# Shaping a minibinder against a DUF1023 domain-containing protein

We began with a phenylalanine. It sat on a helix of our target, a DUF1023 domain-containing protein from Micrococcaceae, offering a broad aromatic ring to a 67-residue minibinder.

The target sequence: MLPLPSSYARLHEHALFQFDALCTIRGRLRTAHRQALDGAAHALRPGSMEPAIPPRRLLYLDFSGCEPLAAIAVGDLDTATHVTWQLSGTGIRARNALWGSAREAGELYLEQRKVGIDAPAVVAWLGYRSPNLGTALLNASARRGVKVLSRDLEIFAALRGDQPHLALEAHSYAASMAAQALDARADFAHRVDALVTIGSAGFPSYLTKDIGRVGVPAEHLYTAIASQDSLARWGRLLSGRKHLAAQCFAVTAREDLGLAGVSGHNTSQFIAGDPHSLHGYRDPGTTSLRNIALITTGQIPLGP

The starting binder: MVDLKRIFDSDEPVEITEKEYEQFVRYFNWIFVMYAGRLAYQVQIGSDIGVNVYKKDGKWFAKAVAL

Here is the predicted structure of the unmutated complex.
């Protein structure tokens, strides 16, 4: 099998070699793989997003199973002082969301720079087959996701022995998966410097009853659910999952700072130039994205 | 550089360079299999497609296969 790479630059080199080769046989790929290939091509293409967002780096494009898996970095993972793994939930997969997730990682990168971090990096992580609405009530997708996330965090720890600030930002179903990956009593127990969850659909009761098991300092564990986010609340209630006791942060408008509030469950809804645009949790110009950038870089979120 | 189009467009094994063999083994996942009476690297390209890479008469060959 492939040896452990010596750096993220080498990891990107390997992934790009595979990507270039796969592009030459695009028409022979199964539909899901072709869709992921196209999404990766879009995300990697110069000019596909705001010019201030640095070139994207493909960490892997894994076609070994029927469901393609991928991760794309914005910023330099070999030298970054603050690294965030951005995790997505229900319905968001490498087959349908690589460009959009990479763009969201780019927007967080830019916001982290705005709040004073010169060398951040953000990973758009699509390393699992996320659930559909029905299976979002079950834990199977989270168990699969934890295995891949744990592998990727082990690689991160091995390649970054200098231990930069490490954060997870998890939306919807991924909040439960992230907490499970950080369970100190699990075989793969990982620790992070910050965990921020948005639009969470709840957590297993064994974690909510013993929050000390979650491998993040309590003062750096944050959560927010927008008042209009009924899908997150229904998902929690129908699944039987519970609320995790964490510090709340604001996602409502801050007109004094020109920041919009979040309109619902989605991470991206903003349409530039539309004065009636809705806003998702990860949209630029929102209180939510500003606070996520502050938390994921070890800073204090804005007051309400 | 590994040329998957040439390999997949052919119904017959194609000769590849030693460098291309090294690229297959270095950049893709593979297992050993028996193919046409000889040991081959079965290189995974996707969940249901691959390439058998093997040496015959001092030369390297590649053949697209279903997995």
């Amino acid at each position: 099998m492939l040896p452990l790479p010596s750096s993220y630059a080498r990891l990107h080199e390997h992934a790009l070699f595979q990507f270039d080769a796969l592009c030459t046989i695009r028409g022979r790929l199964r539909t899901a793989h072709r869709q992921a290939l196209d999404g990766a091509a879009h995300a990697l293409r110069p000019g596909s997003m705001e010019p201030a967002i640095p070139p994207r780096r493909l960490l892997y494009l894994d076609f070994s199973g029927c469901e393609p898996l991928a991760a794309i970095a914005v910023g330099d993972l070999d030298t970054a002082t603050h690294v965030t793994w951005q995790l997505s939930g229900t319905g968001i997969r490498a087959r349908n969301a690589l460009w959009g997730s990479a763009r969201e990682a780019g927007e967080l990168y830019l916001e982290q720079r705005k709040v004073g971090i010169d060398a951040p990096a953000v990973v758009a992580w699509l390393g699992y087959r996320s659930p559909n609405l029905g299976t979002a009530l079950l834990n199977a997708s989270a168990r699969r996701g934890v295995k891949v996330l744990s592998r990727d965090l082990e690689i991160f720890a091995a390649l970054r022995g200098d231990q930069p600030h490490l954060a997870l930002e998890a939306h919807s179903y991924a909040a439960s998966m992230a907490a499970q990956a950080l369970d100190a009593r699990a075989d793969f127990a990982h620790r992070v410097d910050a965990l921020v969850t948005i639009g969470s659909a709840g957590f297993p009761s064994y974690l909510t009853k013993d929050i000390g098991r979650v491998g993040v300092p309590a003062e750096h564990l944050y959560t927010a659910i927008a008042s209009q986010d009924s899908l997150a609340r229904w998902g929690r209630l129908l699944s039987g999952r519970k609320h995790l006791a964490a510090q709340c942060f604001a996602v409502t408008a801050r007109e004094d700072l020109g920041l919009a509030g979040v309109s619902g469950h989605n991470t991206s809804q903003f349409i530039a130039g539309d004065p009636h645009s809705l806003h998702g949790y990860r949209d630029p110009g929102t209180t939510s994205l500003r606070n996520i950038a502050l938390i994921t870089t070890g800073q204090i979120p804005l007051g309400p | 550089m590994v040329d998957l189009k040439r390999i997949f467009d052919s119904d017959e094994p194609v000769e590849i360079t030693e460098k291309e063999y090294e690229q297959f083994v270095r950049y893709f996942n593979w297992i050993f299999v028996m193919y046409a009476g000889r040991l081959a690297y079965q290189v995974q390209i996707g969940s249901d497609i691959g390439v058998n890479v093997y040496k015959k008469d001092g030369k390297w060959f590649a053949k697209a296969v279903a997995l």

Every structure here was computed, as was every verdict on whether binding rose, fell or held; nothing was measured.

That phenylalanine was the target's Phe17, and the binder's Met1, Val2, Gln23, Tyr27 and Phe28 gathered around it. The binder's first helix lay against the target's Ala21, Ile25 and Arg28, while Gln44 and Ser47 reached the target loop spanning Phe63 to Gly65. Each candidate was made by mutating the best binder so far, the working design.

## p.Met1Leu + p.Gln44Val

This candidate was predicted to associate with the target about as readily as the working design. Leu1 only grazed the target's Phe17, where methionine had packed. Val44 still rested on the target's Ser64 but, lacking an amide, lost the hydrogen bond to its backbone. Neither contact seemed essential, and we stayed with the starting binder.

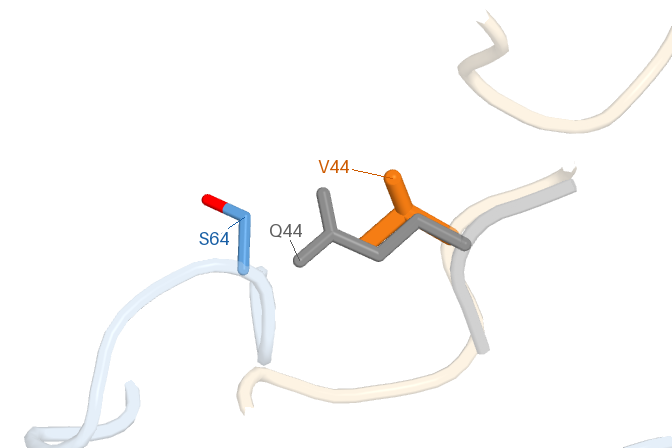
The p.Gln44Val site beside the target's Ser64, with the old side chain gray, the new one orange and target residues blue. In every panel, a dashed line is a polar contact in that particular model; the discussion ignores those that don't recur across predictions.

## p.Asp48Gln

This variant lost much of its predicted affinity. Asp48, in a binder loop, had only brushed the target's Arg30, yet with glutamine no reliable bound arrangement emerged. A negative charge near that arginine may have mattered more than the light contact suggested.

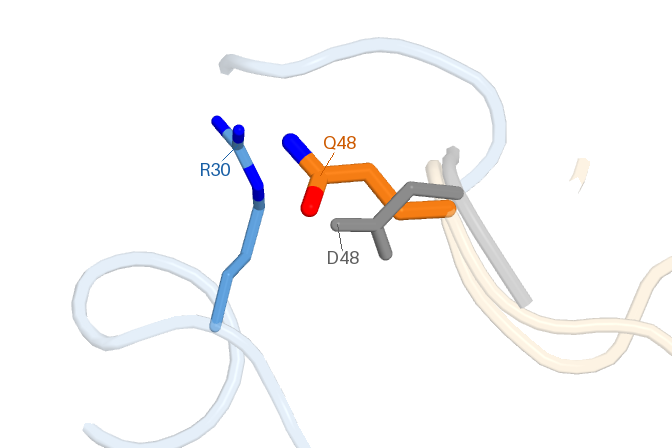
The p.Asp48Gln variant overlaid on the earlier pose, near the target's Arg30.

## p.Lys5Phe

Under p.Lys5Phe, the modelled interface became far weaker. Lys5, on the first helix, had just reached the target's Thr24 and Ile25; the mutant could not be placed with confidence. A rigid ring may have fitted this edge poorly, though such faint contacts explained little.

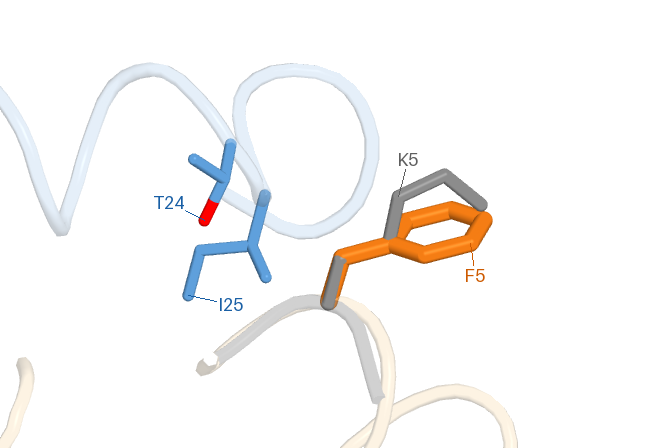
The p.Lys5Phe site with the target's Thr24 and Ile25.

## p.Phe8Ala + p.Tyr27Val

Predicted affinity after these mutations was sharply reduced, with no dependable pose. Phe8 had covered the target's Ile25 and Arg28, while Tyr27, on the second helix, had lain against the target's His14 and Phe17. Shrinking both presumably removed too much packing, but we could not divide the blame.

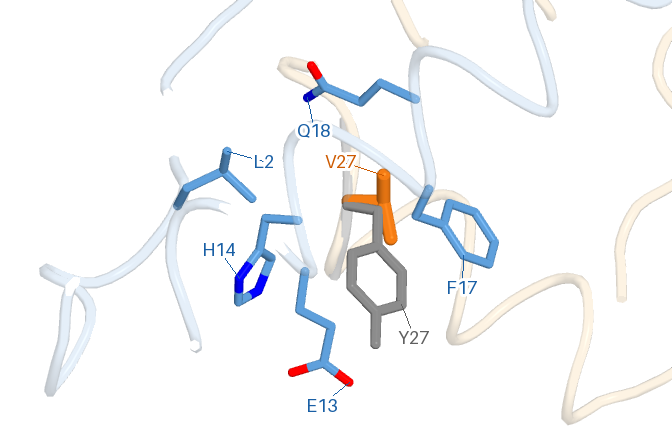
The p.Tyr27Val site overlaid on the earlier pose, with the target's Leu2, Glu13, His14, Phe17 and Gln18.

## p.Val2Phe + p.Tyr27Leu

Versus the working design, this candidate was expected to bind far more weakly, and its placement was uncertain. Both original residues had packed on the target's Phe17. Leucine may have been a poor substitute for tyrosine's flat ring, or the enlarged residue 2 may have crowded the site.

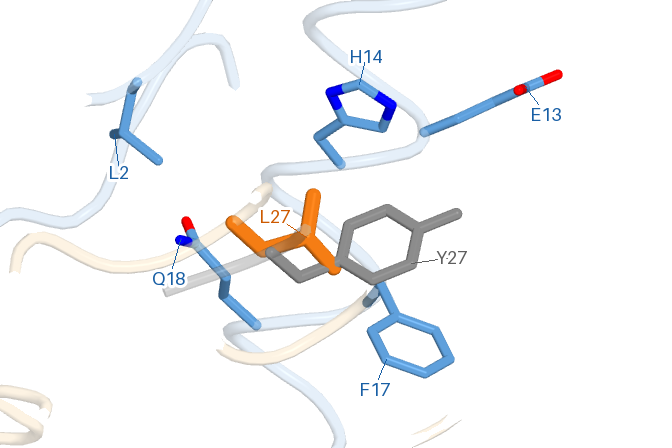
The p.Tyr27Leu site among the target's Leu2, Glu13, His14, Phe17 and Gln18.

## p.Val25Pro + p.Phe28Leu

This pair was predicted to associate much less readily, without a convincing complex. Val25 had only skimmed the target's Leu2, but it belonged to the second helix, which proline could disrupt. Leucine also removed the ring that had met the target's Phe17 and Gln18. Either could have been responsible.

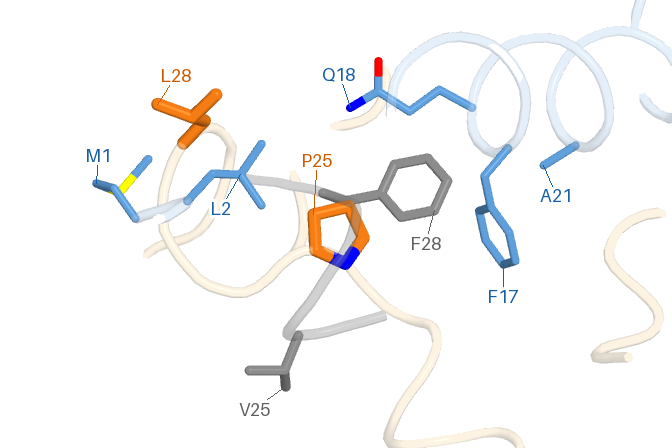
The p.Val25Pro + p.Phe28Leu variant overlaid on the earlier pose, with the target's Met1, Leu2, Phe17, Gln18 and Ala21.

## p.Trp30Tyr + p.Ser47Asp

This variant gained predicted affinity and became the working design. Binder position 30, on the first strand, made no lasting target contact with either ring. Ser47 had touched the target's Gly65 and formed a backbone hydrogen bond with its Phe63. Aspartate kept both, added packing on the target's Arg30, His33 and Cys66, and formed a salt bridge with that arginine. Charge pairing was an attractive explanation, although the mutations arrived together.

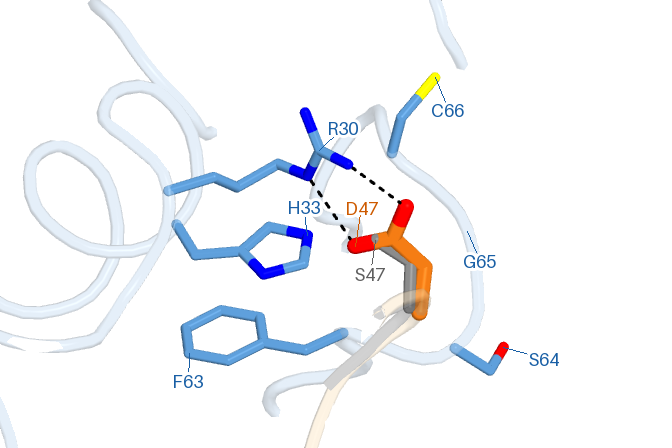
The p.Ser47Asp site with the target's Arg30, His33, Phe63, Ser64, Gly65 and Cys66.

## p.Gly46Ala

With p.Gly46Ala, the modelled interface became stronger, and we carried the mutation forward. Both residues, on the second strand, only grazed the target's His33 and Phe63. Neighbouring Asp47 even lost its packing on the target's Arg30, though the salt bridge survived. The contacts did not explain the gain; perhaps alanine steadied a flexible backbone.

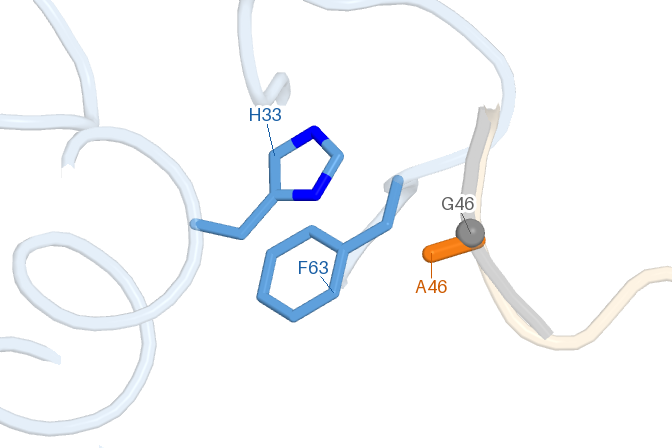
The p.Gly46Ala site beside the target's His33 and Phe63.

## p.Met1Lys + p.Gln23Arg

Computed affinity after this pair was greatly reduced. Met1 by now packed on the target's Phe17, Asp20 and Ala21, whereas lysine merely brushed Phe17. Arg23 kept glutamine's contact with that ring. Lost packing, or added positive charge around a hydrophobic patch, could have accounted for the drop.

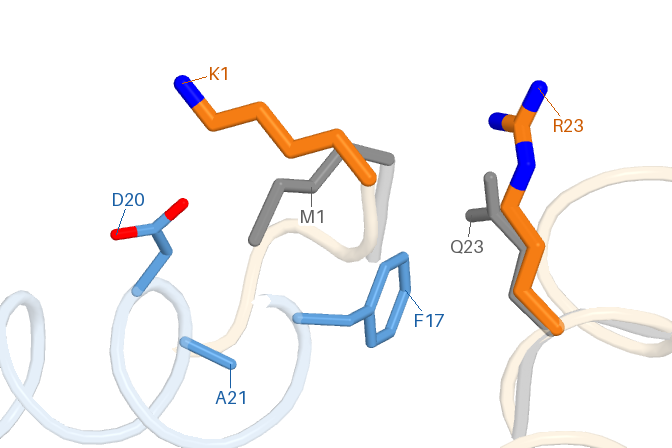
The p.Met1Lys + p.Gln23Arg sites with the target's Phe17, Asp20 and Ala21.

## p.Leu4Ala + p.Ala46Asn

Against the working design, this candidate was probably much the weaker binder, and the model found no trustworthy pose. Alanine could hardly fill the space Leu4 had occupied against the target's Ala21 and Ile25. Asparagine, meanwhile, brought a larger, polar group near the target's His33 and Phe63. Their effects could not be separated.

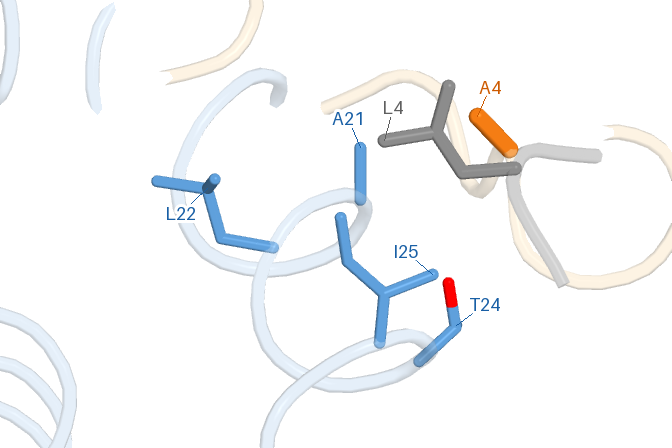
The p.Leu4Ala site overlaid on the earlier pose, with the target's Ala21, Leu22, Thr24 and Ile25.

## p.Lys5Gly + p.Asp47Tyr

This candidate was predicted to associate far less readily, with no settled position on the target. Tyrosine replaced the charge that had paired with the target's Arg30 with a bulky ring. Glycine cost only faint contacts with the target's Thr24 and Ile25, but may have loosened the first helix.

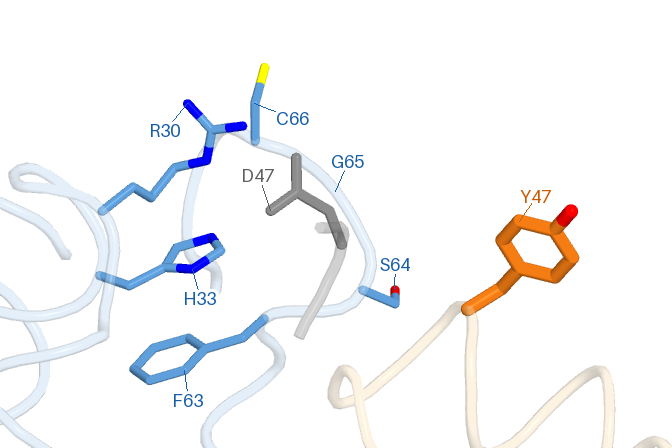
The p.Asp47Tyr site overlaid on the earlier pose, with the target's Arg30, His33, Phe63, Ser64, Gly65 and Cys66.

## p.Asp9Asn + p.Asp47Lys

This variant suffered a large loss of predicted affinity. Both aspartates had formed salt bridges, Asp9 with the target's Arg28 and Asp47 with its Arg30. The binder now adopted a different pose: Asn9 had no steady partner, and Lys47 met the target's Ser268 and the backbone of its Phe270. Neutralizing one charge and reversing the other plausibly made the original site unwelcoming.

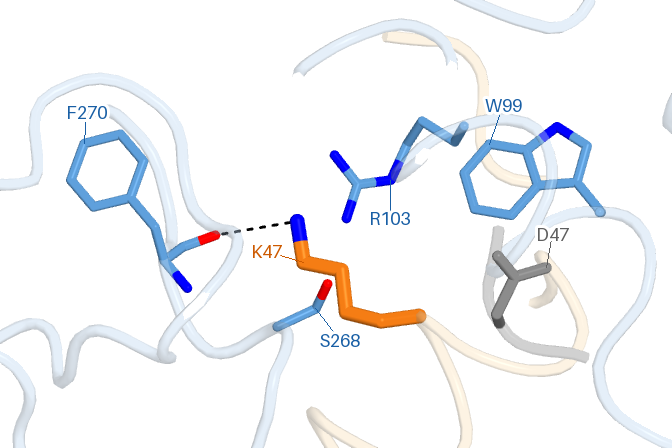
The p.Asp47Lys site, with the old binder overlaid on the new pose, near the target's Trp99, Arg103, Ser268 and Phe270.

## p.Leu4Glu + p.Asn29Leu

Under these mutations, the modelled interface became much weaker and the pose changed. Glu4 made no stable contact, where leucine had packed on the target's Ala21 and Ile25. Binder loop residue 29 moved from the target's Leu2 to its Leu22. A carboxylate probably suited the nonpolar patch badly, though it was not tested alone.

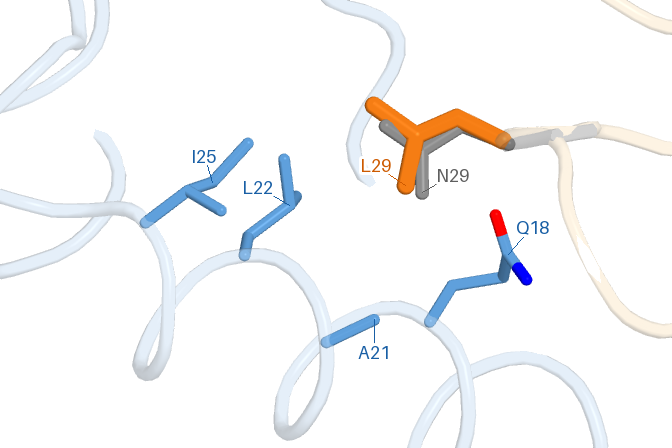
The p.Asn29Leu site, with the old binder overlaid on the new pose, near the target's Gln18, Ala21, Leu22 and Ile25.

## p.Phe8Leu

Predicted affinity after p.Phe8Leu was essentially unchanged. Leucine preserved the packing on the target's Ile25 and Arg28 and the backbone hydrogen bond to that arginine, against which the binder's Ile49 now also settled. Hydrophobic bulk apparently sufficed without aromaticity. The working design kept Phe8.

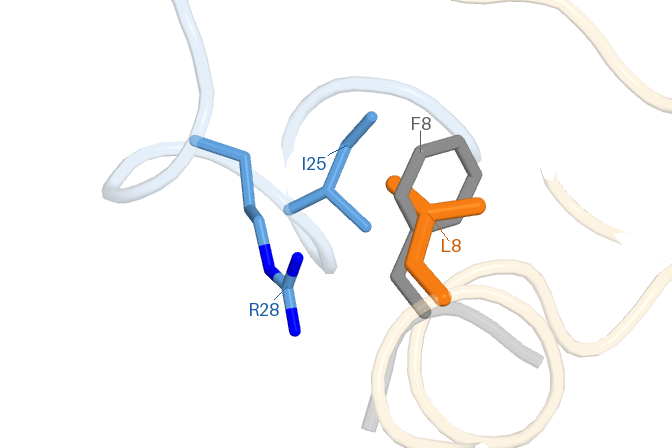
The p.Phe8Leu site against the target's Ile25 and Arg28.

## p.Phe24Leu + p.Phe28Trp

Versus the working design, this candidate was predicted to be the stronger binder, so it took over. Position 24, on the second helix, had no persistent target contact before or after. Trp28 retained the packing on the target's Phe17 and Gln18 and extended it to Ala21. The larger ring was a plausible source of the gain, although Leu24 might have helped indirectly.

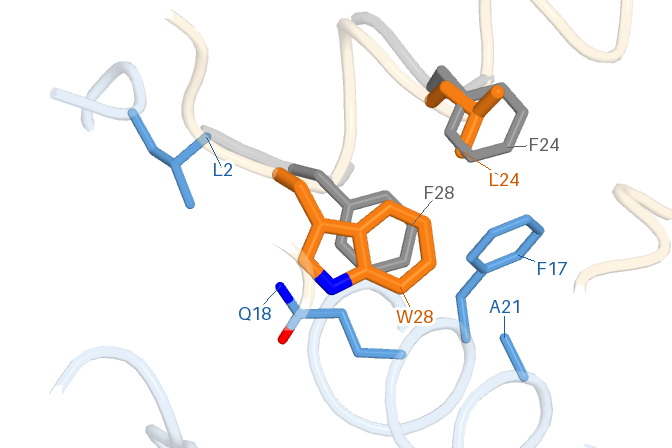
The p.Phe24Leu + p.Phe28Trp sites with the target's Leu2, Phe17, Gln18 and Ala21.

## p.Ile49Glu

This mutant was predicted to associate less readily. Ile49, on the third strand, had lightly touched the target's Ile25, Arg28 and Leu29. Glutamate only brushed the arginine and formed no salt bridge. Evidently a nearby positive charge did not guarantee that an acid would help.

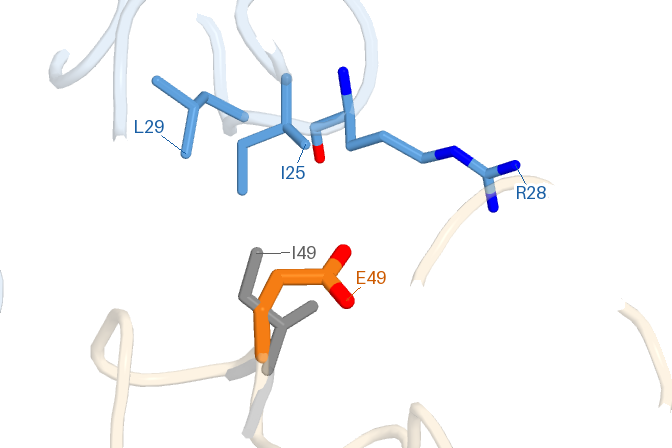
The p.Ile49Glu site with the target's Ile25, Arg28 and Leu29.

## p.Asp47Thr

This variant lost predicted affinity. Threonine kept the packing on the target's His33, Gly65 and Cys66 and the backbone bond to its Phe63, and added a hydrogen bond to the backbone of its Ser64. But the salt bridge to the target's Arg30 disappeared, along with one that the binder's Asp48 had by then formed. This single mutation supported the value of negative charge here, and Asp47 stayed.

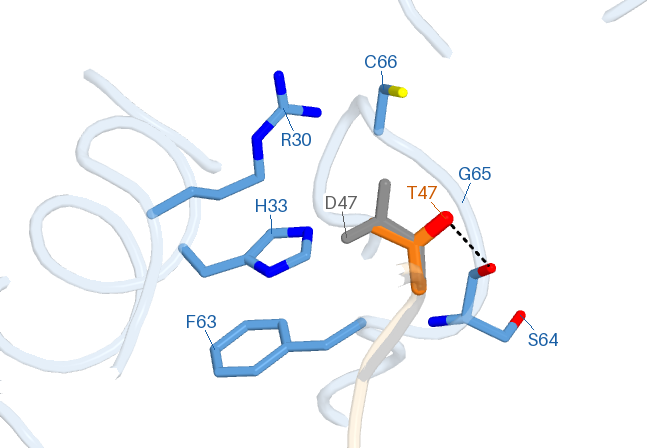
The p.Asp47Thr site with the target's Arg30, His33, Phe63, Ser64, Gly65 and Cys66.

## What the target asked of a binder

The best design carried p.Phe24Leu + p.Phe28Trp + p.Trp30Tyr + p.Gly46Ala + p.Ser47Asp. It was predicted to bind far better than the starting binder, through a confidently modelled interface.

Its sequence: MVDLKRIFDSDEPVEITEKEYEQLVRYWNYIFVMYAGRLAYQVQIADDIGVNVYKKDGKWFAKAVAL

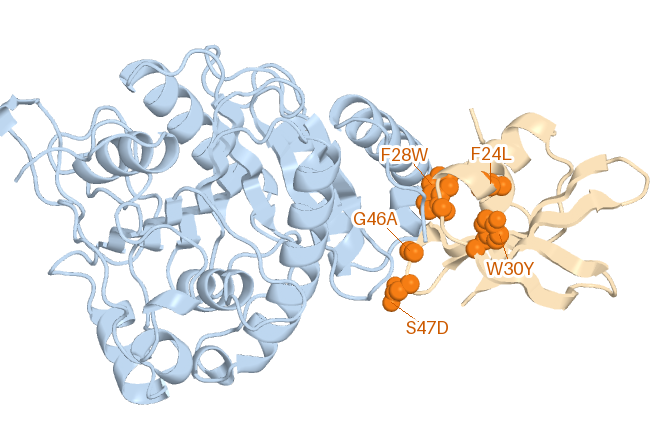
The final complex, with the target pale blue, the binder pale orange and the side chains that differ from the start as orange spheres.

The predictions favored aromatic residues at binder positions 27 and 28 around the target's Phe17, with Trp28 reaching its Ala21. Along the target's Ile25, they favored hydrophobic side chains: leucine at binder position 4, phenylalanine or leucine at 8, and isoleucine over glutamate at 49. They also favored aspartates facing the target's arginines, with Asp9 at Arg28, and Asp47 and Asp48 at Arg30, preceded by alanine at 46.

The predictions argued against removing those acids or putting phenylalanine at position 5. With less certainty, because the mutations came in pairs, they also discouraged shrinking the packing residues to alanine or valine, adding charge to the hydrophobic patches, and placing proline or glycine in the binder's helices.